# Side-chain changes in a minibinder against a protein adenylyltransferase

The target was a protein adenylyltransferase from Euryarchaeota, possibly a single domain of the full protein. Its binding site spanned a helix with an exposed hydrophobic face, the neighboring strands and loops, and a rim of charged and polar residues.

Target sequence: MNIQDKYRAIAREFRDEILKRYDDKVDTIILFGSTARGEANEDSDIDILVVGDVTLDELVDVTVPLMLQHGKYISAQDMKQSRFNRQVKQGYSFINNVKNEGVVLFDRTEKAFG

The binder had 65 residues and met the site with two helices and the loop between them.

Starting binder sequence: MTKEKRALVARLESLERQAAEATRKHIARFESDDDGDLEQFISNLEYDEAQFARMREIAAARVAA

A model of the two together, with the target as the first chain:
């Protein structure tokens, strides 16, 4: 399994575990960055955006065991649904990058980008 | 130091280097984006710090066991 496939598999493990633990607090999970673009190398981290109501501690509960298991840094960001919606509507640079390159791993509404 | 403990230390050192690079990436993105979201930038830094603290706690518990 190449690096690209390995990192995407780790991102799916993250999705499965966070949904298992905190399903009702998760609206959307998006993989972005080099792993999403198909450009991952050994130095890349795994960039994930979680939209919903998870807390920092809840996010870390999921990412840290995976990082220790795989030896790969997971760069996760959480964002409230209202903040995500506002940034999408206003066309923020970060959200446009996520939209252009992102891979939706989970979307409760199937309308992540409107 | 046992073989298992050396492997854990090496993994933590690798993750620390990767975390430092992630922090530099967040800073660079925030500096380059005219519309950078300060609250999200601070949250990203807090996340990196919390991950680090949690990793160190788990590692310390494994070494002590």
């Amino acid at each position: 399994m190449n690096i690209q496939d390995k990192y995407r598999a780790i991102a799916r493990e993250f999705r499965d575990e966070i949904l298992k633990r905190y399903d009702d607090k998760v609206d959307t999970i998006i993989l972005f960055g080099s792993t999403a673009r198909g450009e991952a190398n050994e130095d890349s981290d795994i960039d994930i955006l979680v939209v919903g109501d998870v807390t920092l501690d809840e996010l870390v509960d999921v990412t840290v065991p995976l990082m220790l298991q795989h030896g790969k840094y997971i760069s996760a960001q959480d964002m409230k649904q209202s903040r995500f919606n506002r940034q999408v509507k206003q066309g923020y640079s970060f959200i446009n990058n996520v939209k252009n390159e992102g891979v939706v791993l989970f979307d409760r509404t199937e309308k992540a980008f409107g | 130091m046992t073989k298992e403990k050396r492997a854990l230390v090496a993994r933590l050192e690798s993750l620390e280097r990767q975390a430092a690079e992630a922090t530099r990436k967040h800073i660079a993105r925030f500096e380059s984006d005219d519309d950078g979201d300060l609250e999200q930038f601070i949250s990203n830094l807090e996340y990196d710090e919390a991950q680090f603290a949690r990793m160190r706690e788990i590692a310390a518990a494994r070494v002590a066991a």

Nothing here was measured: every structure and every effect on binding was a computed prediction. Each mutant was built on, and compared with, the best design so far, called the reference. All mutations were in the binder.

1. Gln51→Tyr replaced a glutamine in the second helix that hydrogen-bonded to target Thr63 and Tyr73 and lay against Val64, Met67 and Tyr73. The mutant was predicted to bind about as tightly as the starting design, which remained the reference. The tyrosine still touched target Met67 and Tyr73 but made neither hydrogen bond, and binder Arg54 lost its salt bridge to target Asp57. Aromatic packing may have offset these losses.

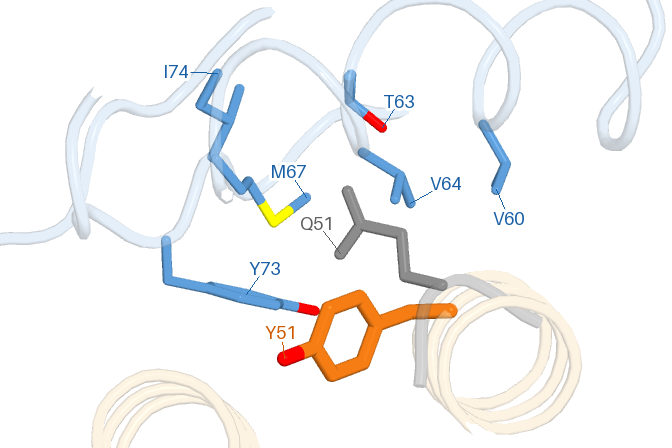
Gln51→Tyr near target Thr63, Val64, Met67 and Tyr73, with the old side chain in gray, the new one in orange and target residues in blue. Only one of the repeated predictions is pictured each time, with dashes for its possible hydrogen bonds; the description keeps to bonds found in a majority of the models.

2. Gln18→Tyr changed a first-helix residue that hydrogen-bonded to target Lys72 and to the backbone of Gly71 and Tyr73. This was predicted to weaken binding. The tyrosine reached instead to the backbone of target Glu42 and rested against Asp43 and Tyr73. A glutamine amide can both donate and accept hydrogen bonds, which probably suited the exposed loop backbone better than a bulky ring did.

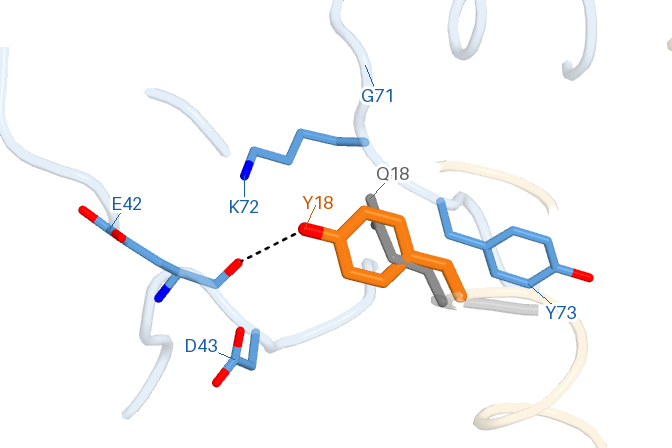
Gln18→Tyr with target Glu42, Asp43, Gly71, Lys72 and Tyr73.

3. Tyr47→Met, in the second helix, removed a ring that contacted target Leu56, Leu59, Val60, Ser75 and Ala76 and hydrogen-bonded to Thr63 and the Ile74 backbone. The mutant was predicted to bind more tightly and became the reference. Methionine touched only target Leu56 and Leu59, so the contacts alone did not explain the gain. A slimmer, flexible side chain may have fitted between the target's helix and strand with less strain.

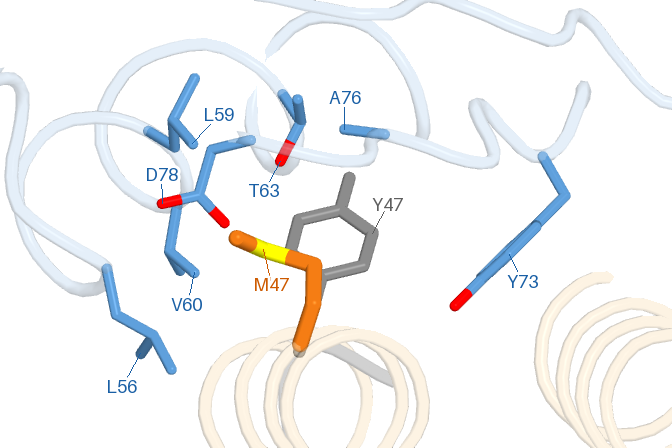
Tyr47→Met among target Leu56, Leu59, Val60, Thr63 and Ala76.

4. Glu21→Arg/Ala22→Val altered neighbors in the first helix, where the glutamate had no stable target contact and the alanine touched target Tyr73. Predicted binding was essentially unchanged, and the pair was not kept. Arg21 only grazed target Asp43, while Val22 added contact with target Asp45. Binder Gln40 meanwhile lost contact with target Met79, so small gains and losses may have canceled.

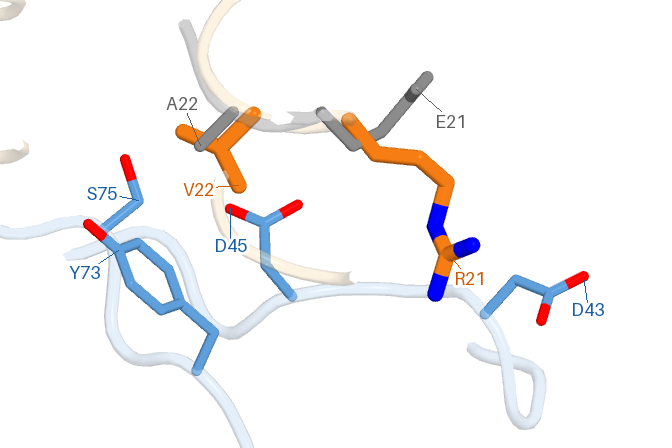
Glu21→Arg/Ala22→Val beside target Asp43, Asp45, Tyr73 and Ser75.

5. Leu15→Phe enlarged a first-helix side chain nestled against target Met67, Leu68, Gly71, Lys72 and Tyr73. The mutant was predicted to bind more weakly. Phenylalanine kept the same partners, but binder Arg11 lost its packing against target Leu68 and Gly71 and its hydrogen bond to the Gln69 backbone. The ring probably crowded its neighbor, a cost that its own contacts would not reveal.

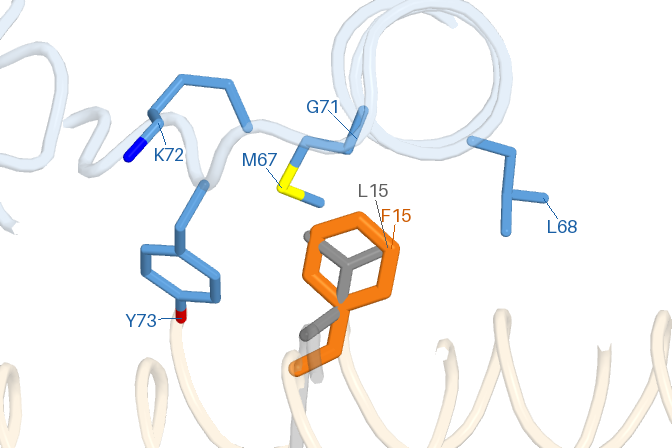
Leu15→Phe with target Met67, Leu68, Gly71, Lys72 and Tyr73.

6. Asp37→His/Arg54→Asn replaced two charged residues. Asp37, in the binder's loop, paired with target Arg83 and hydrogen-bonded to Gln87. Arg54, in the second helix, formed salt bridges with target Asp57 and Asp61 while lying across Val60 and Val64. Together the mutations were predicted to weaken binding. His37 shifted to target Ser93 and Phe94, Asn54 kept only the valine contacts, and binder Arg29 came near the like-charged target Arg37. Lost charge pairing was a likely cause, though neither mutation could be blamed alone.

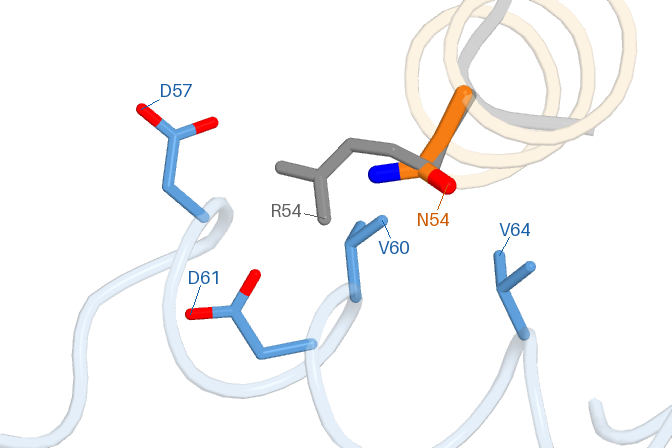
Arg54→Asn with target Asp57, Val60, Asp61 and Val64.

7. Met47→Glu/Phe52→Ala exchanged the methionine resting on target Leu56 and Leu59, along with a second-helix phenylalanine that had no lasting target contact. The mutant was predicted to bind about as well as the reference and was set aside. Glu47 kept both leucine contacts, presumably through its methylene groups, and added target Ala76, while Ala52 stayed clear of the target. Opposing effects of the two mutations could not be excluded.

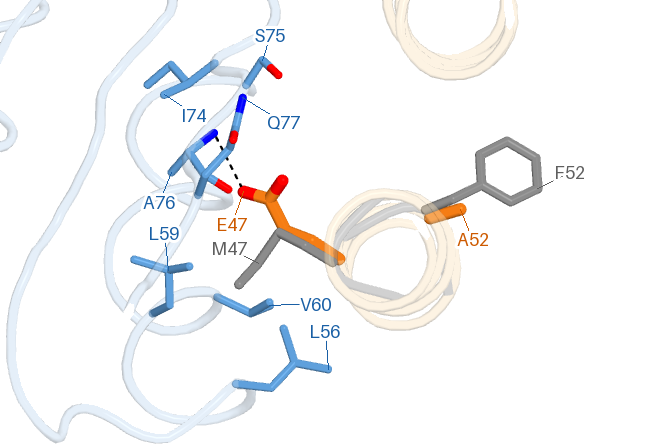
Met47→Glu/Phe52→Ala with target Leu56, Leu59, Val60 and the strand from Ile74 to Gln77.

8. Glu39→Asn removed a second-helix side chain that lay against target Arg83 and formed a salt bridge with it. No clear change in binding was predicted, and the reference stood. Asparagine scarcely reached the arginine. That salt bridge apparently added little, perhaps because binder Asp37 also paired with target Arg83.

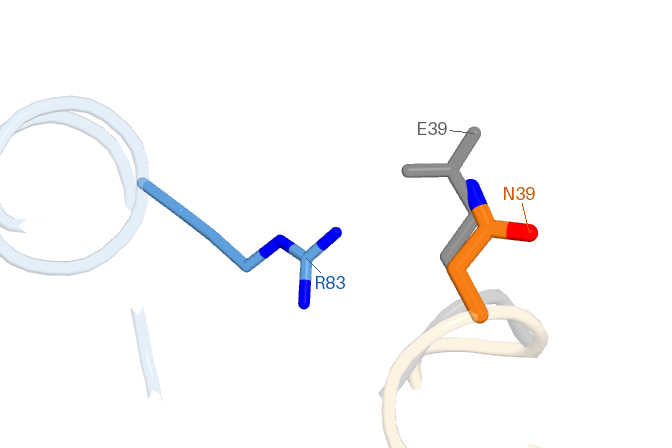
Glu39→Asn beside target Arg83.

9. Asp48→Val replaced a second-helix aspartate that hydrogen-bonded to target Tyr73. The mutation was predicted to leave binding much as it was and was not retained. Valine only brushed the tyrosine. The hydrogen bond may have been worth little more than the aspartate's bonds to water.

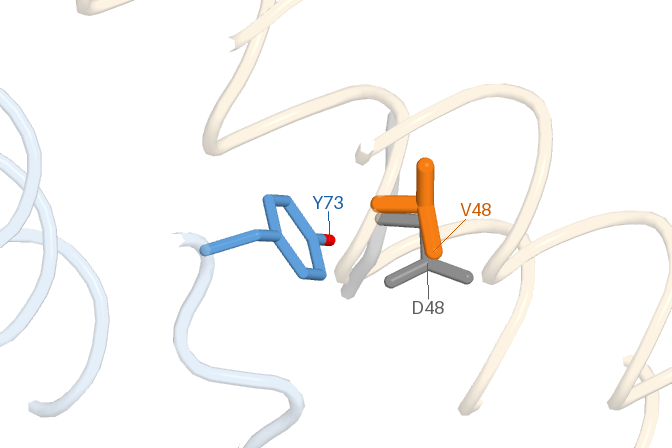
Asp48→Val beside target Tyr73.

10. Glu39→Asp shortened the side chain paired with target Arg83 while preserving its charge. Predicted binding stayed level, so the glutamate remained. Aspartate made only marginal contact and no salt bridge. As with asparagine, the result suggested that this pairing was dispensable.

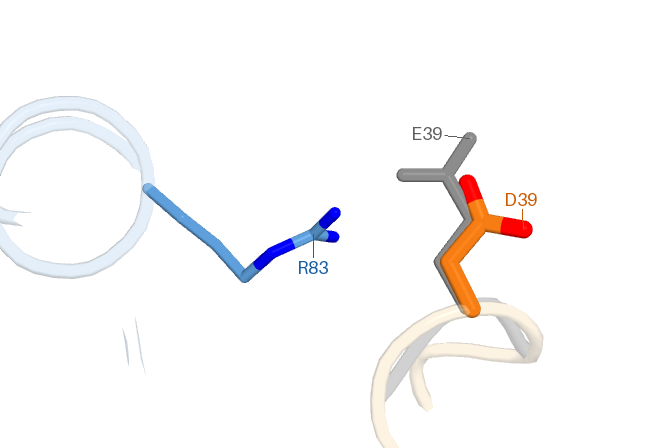
Glu39→Asp beside target Arg83.

11. Ala22→Val, this time alone, enlarged the residue resting on target Tyr73. The mutant was predicted to bind about as tightly as the reference and was not adopted. Valine again added target Asp45, but binder Gln40 lost contact with target Met79, and binder Asn44 lost its hydrogen bond to target Gln77. The extra packing seemed to bring no net benefit.

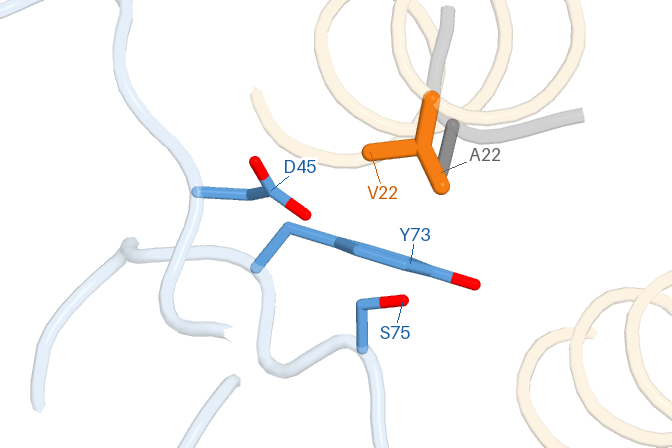
Ala22→Val with target Asp45, Tyr73 and Ser75.

12. Asp35→Leu/Arg54→Met put hydrophobic side chains in place of a loop aspartate that hydrogen-bonded to the side chain and backbone of target Ser93, and of the arginine paired with target Asp57 and Asp61. This mutant was predicted to bind more weakly. Leu35 merely skimmed target Tyr92, and Met54 covered target Val60 and Val64 without the salt bridges. Nonpolar contact apparently could not replace the polar bonds, although each position's share was unresolved.

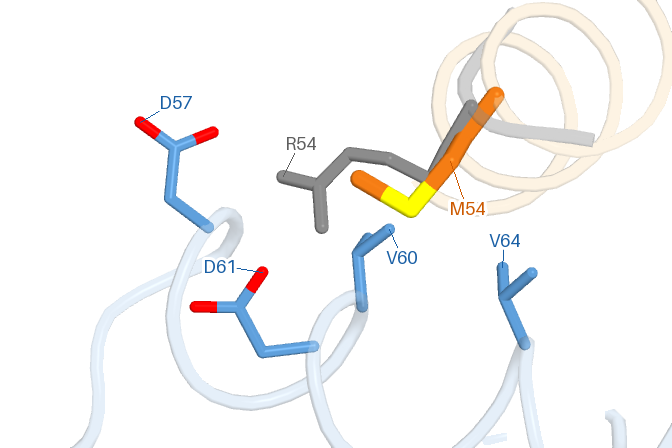
Arg54→Met with target Asp57, Val60, Asp61 and Val64.

13. Ala22→Val/Ala59→Val changed the alanine on target Tyr73 and another, late in the second helix, that had no consistent target contact. The pair was predicted to strengthen binding, and both valines entered the reference. Val22 touched target Asp45 and Tyr73 as before, while Val59 just reached target Leu68. Since Val22 alone had made no difference, the gain probably came from Val59 or from the combination, but so light a contact did not readily explain it.

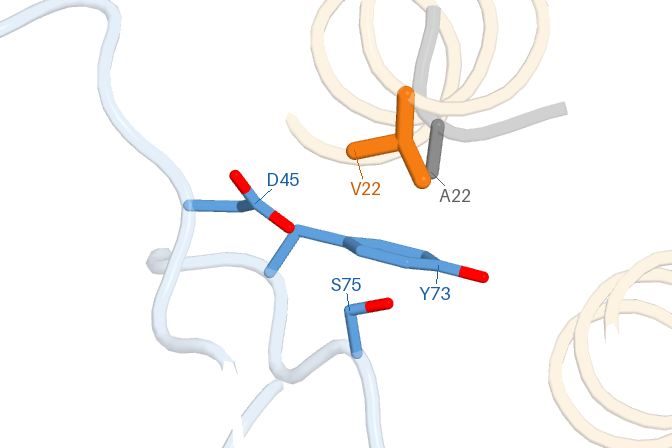
Ala22→Val near target Asp45, Tyr73 and Ser75.

14. Phe52→Val trimmed a ring that, in the current reference, leaned on target Tyr73. Predicted to bind more tightly, this mutant became the reference. Val52 had no stable target contact, but binder Val22 gained target Ser75, and binder Gln40 recovered its contact with target Met79 and its hydrogen bond to the Asp78 backbone. Binder Gln51 lost contact with target Val64. Less bulk may have let the helices settle better, and Glu47 could have masked a similar effect of Ala52 earlier.

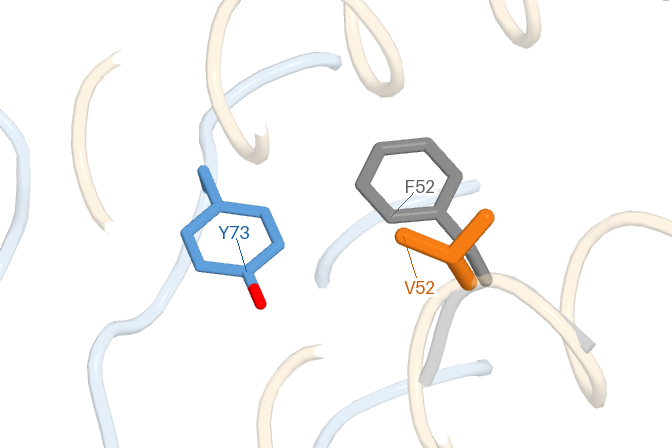
Phe52→Val with target Tyr73.

15. Glu21→Arg reversed the charge of a residue that had no regular partner on the target. It was predicted to have little effect on binding and was not kept. Arginine again made only glancing contact with target Asp43, and binder Gln18 lost its hydrogen bond to target Lys72. An opposite charge nearby seemed of little use without a salt bridge.

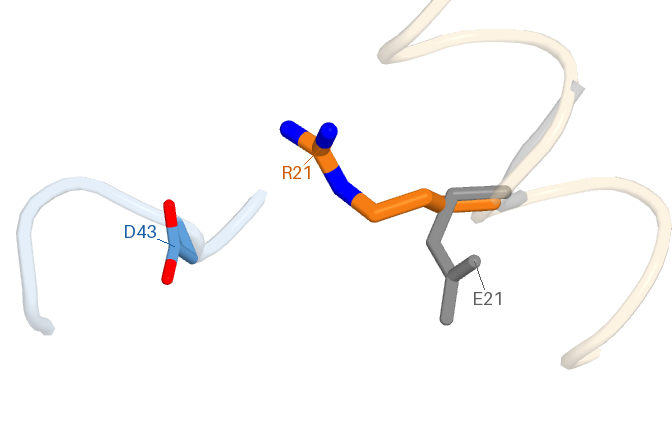
Glu21→Arg near target Asp43.

16. Val22→Ala restored the original residue where valine touched target Asp45, Tyr73 and Ser75. Binding was predicted to stay about the same, so the reference kept Val22. Alanine touched only target Tyr73, while binder His26, Met47 and Asp48 gained packing against target Gln77, Ala76 and Tyr73, respectively. This supported the inference that Val59 had mattered more than Val22.

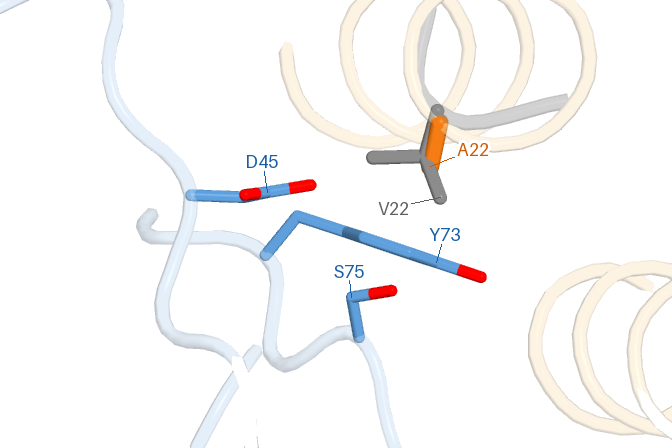
Val22→Ala with target Asp45, Tyr73 and Ser75.

The best design overall was mutant 14, which carried Ala22→Val/Tyr47→Met/Phe52→Val/Ala59→Val. It was predicted to bind far more tightly than the starting design, and its interface was modelled with confidence.

Final binder sequence: MTKEKRALVARLESLERQAAEVTRKHIARFESDDDGDLEQFISNLEMDEAQVARMREIVAARVAA

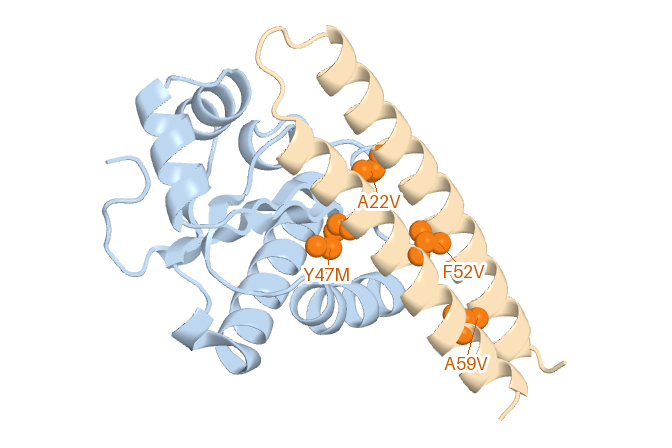
The final complex, with the target in pale blue, the binder in pale orange and the side chains that differ from the start as orange spheres.

The predictions favored a binder that covered the target's hydrophobic helix with moderately sized side chains: Met47 on target Leu56 and Leu59, and Leu15, Met55 and Ile58 around target Met67 and Leu68. Valine was favored at binder position 52 and probably at 59, despite little direct contact. Around this patch, the favored design used Arg11 and Gln18 to hydrogen-bond to the target's backbone. It also kept Arg54 opposite target Asp57 and Asp61, Asp35 at target Ser93, and Asp37 at target Arg83, though these three binder residues were only mutated in pairs. Binder positions 21, 22, 39, 48 and 51 tolerated the alternatives tried. The predictions disfavored the aromatic rings tried at binder positions 15, 18, 47 and 52, as well as giving up Arg54 together with either Asp35 or Asp37.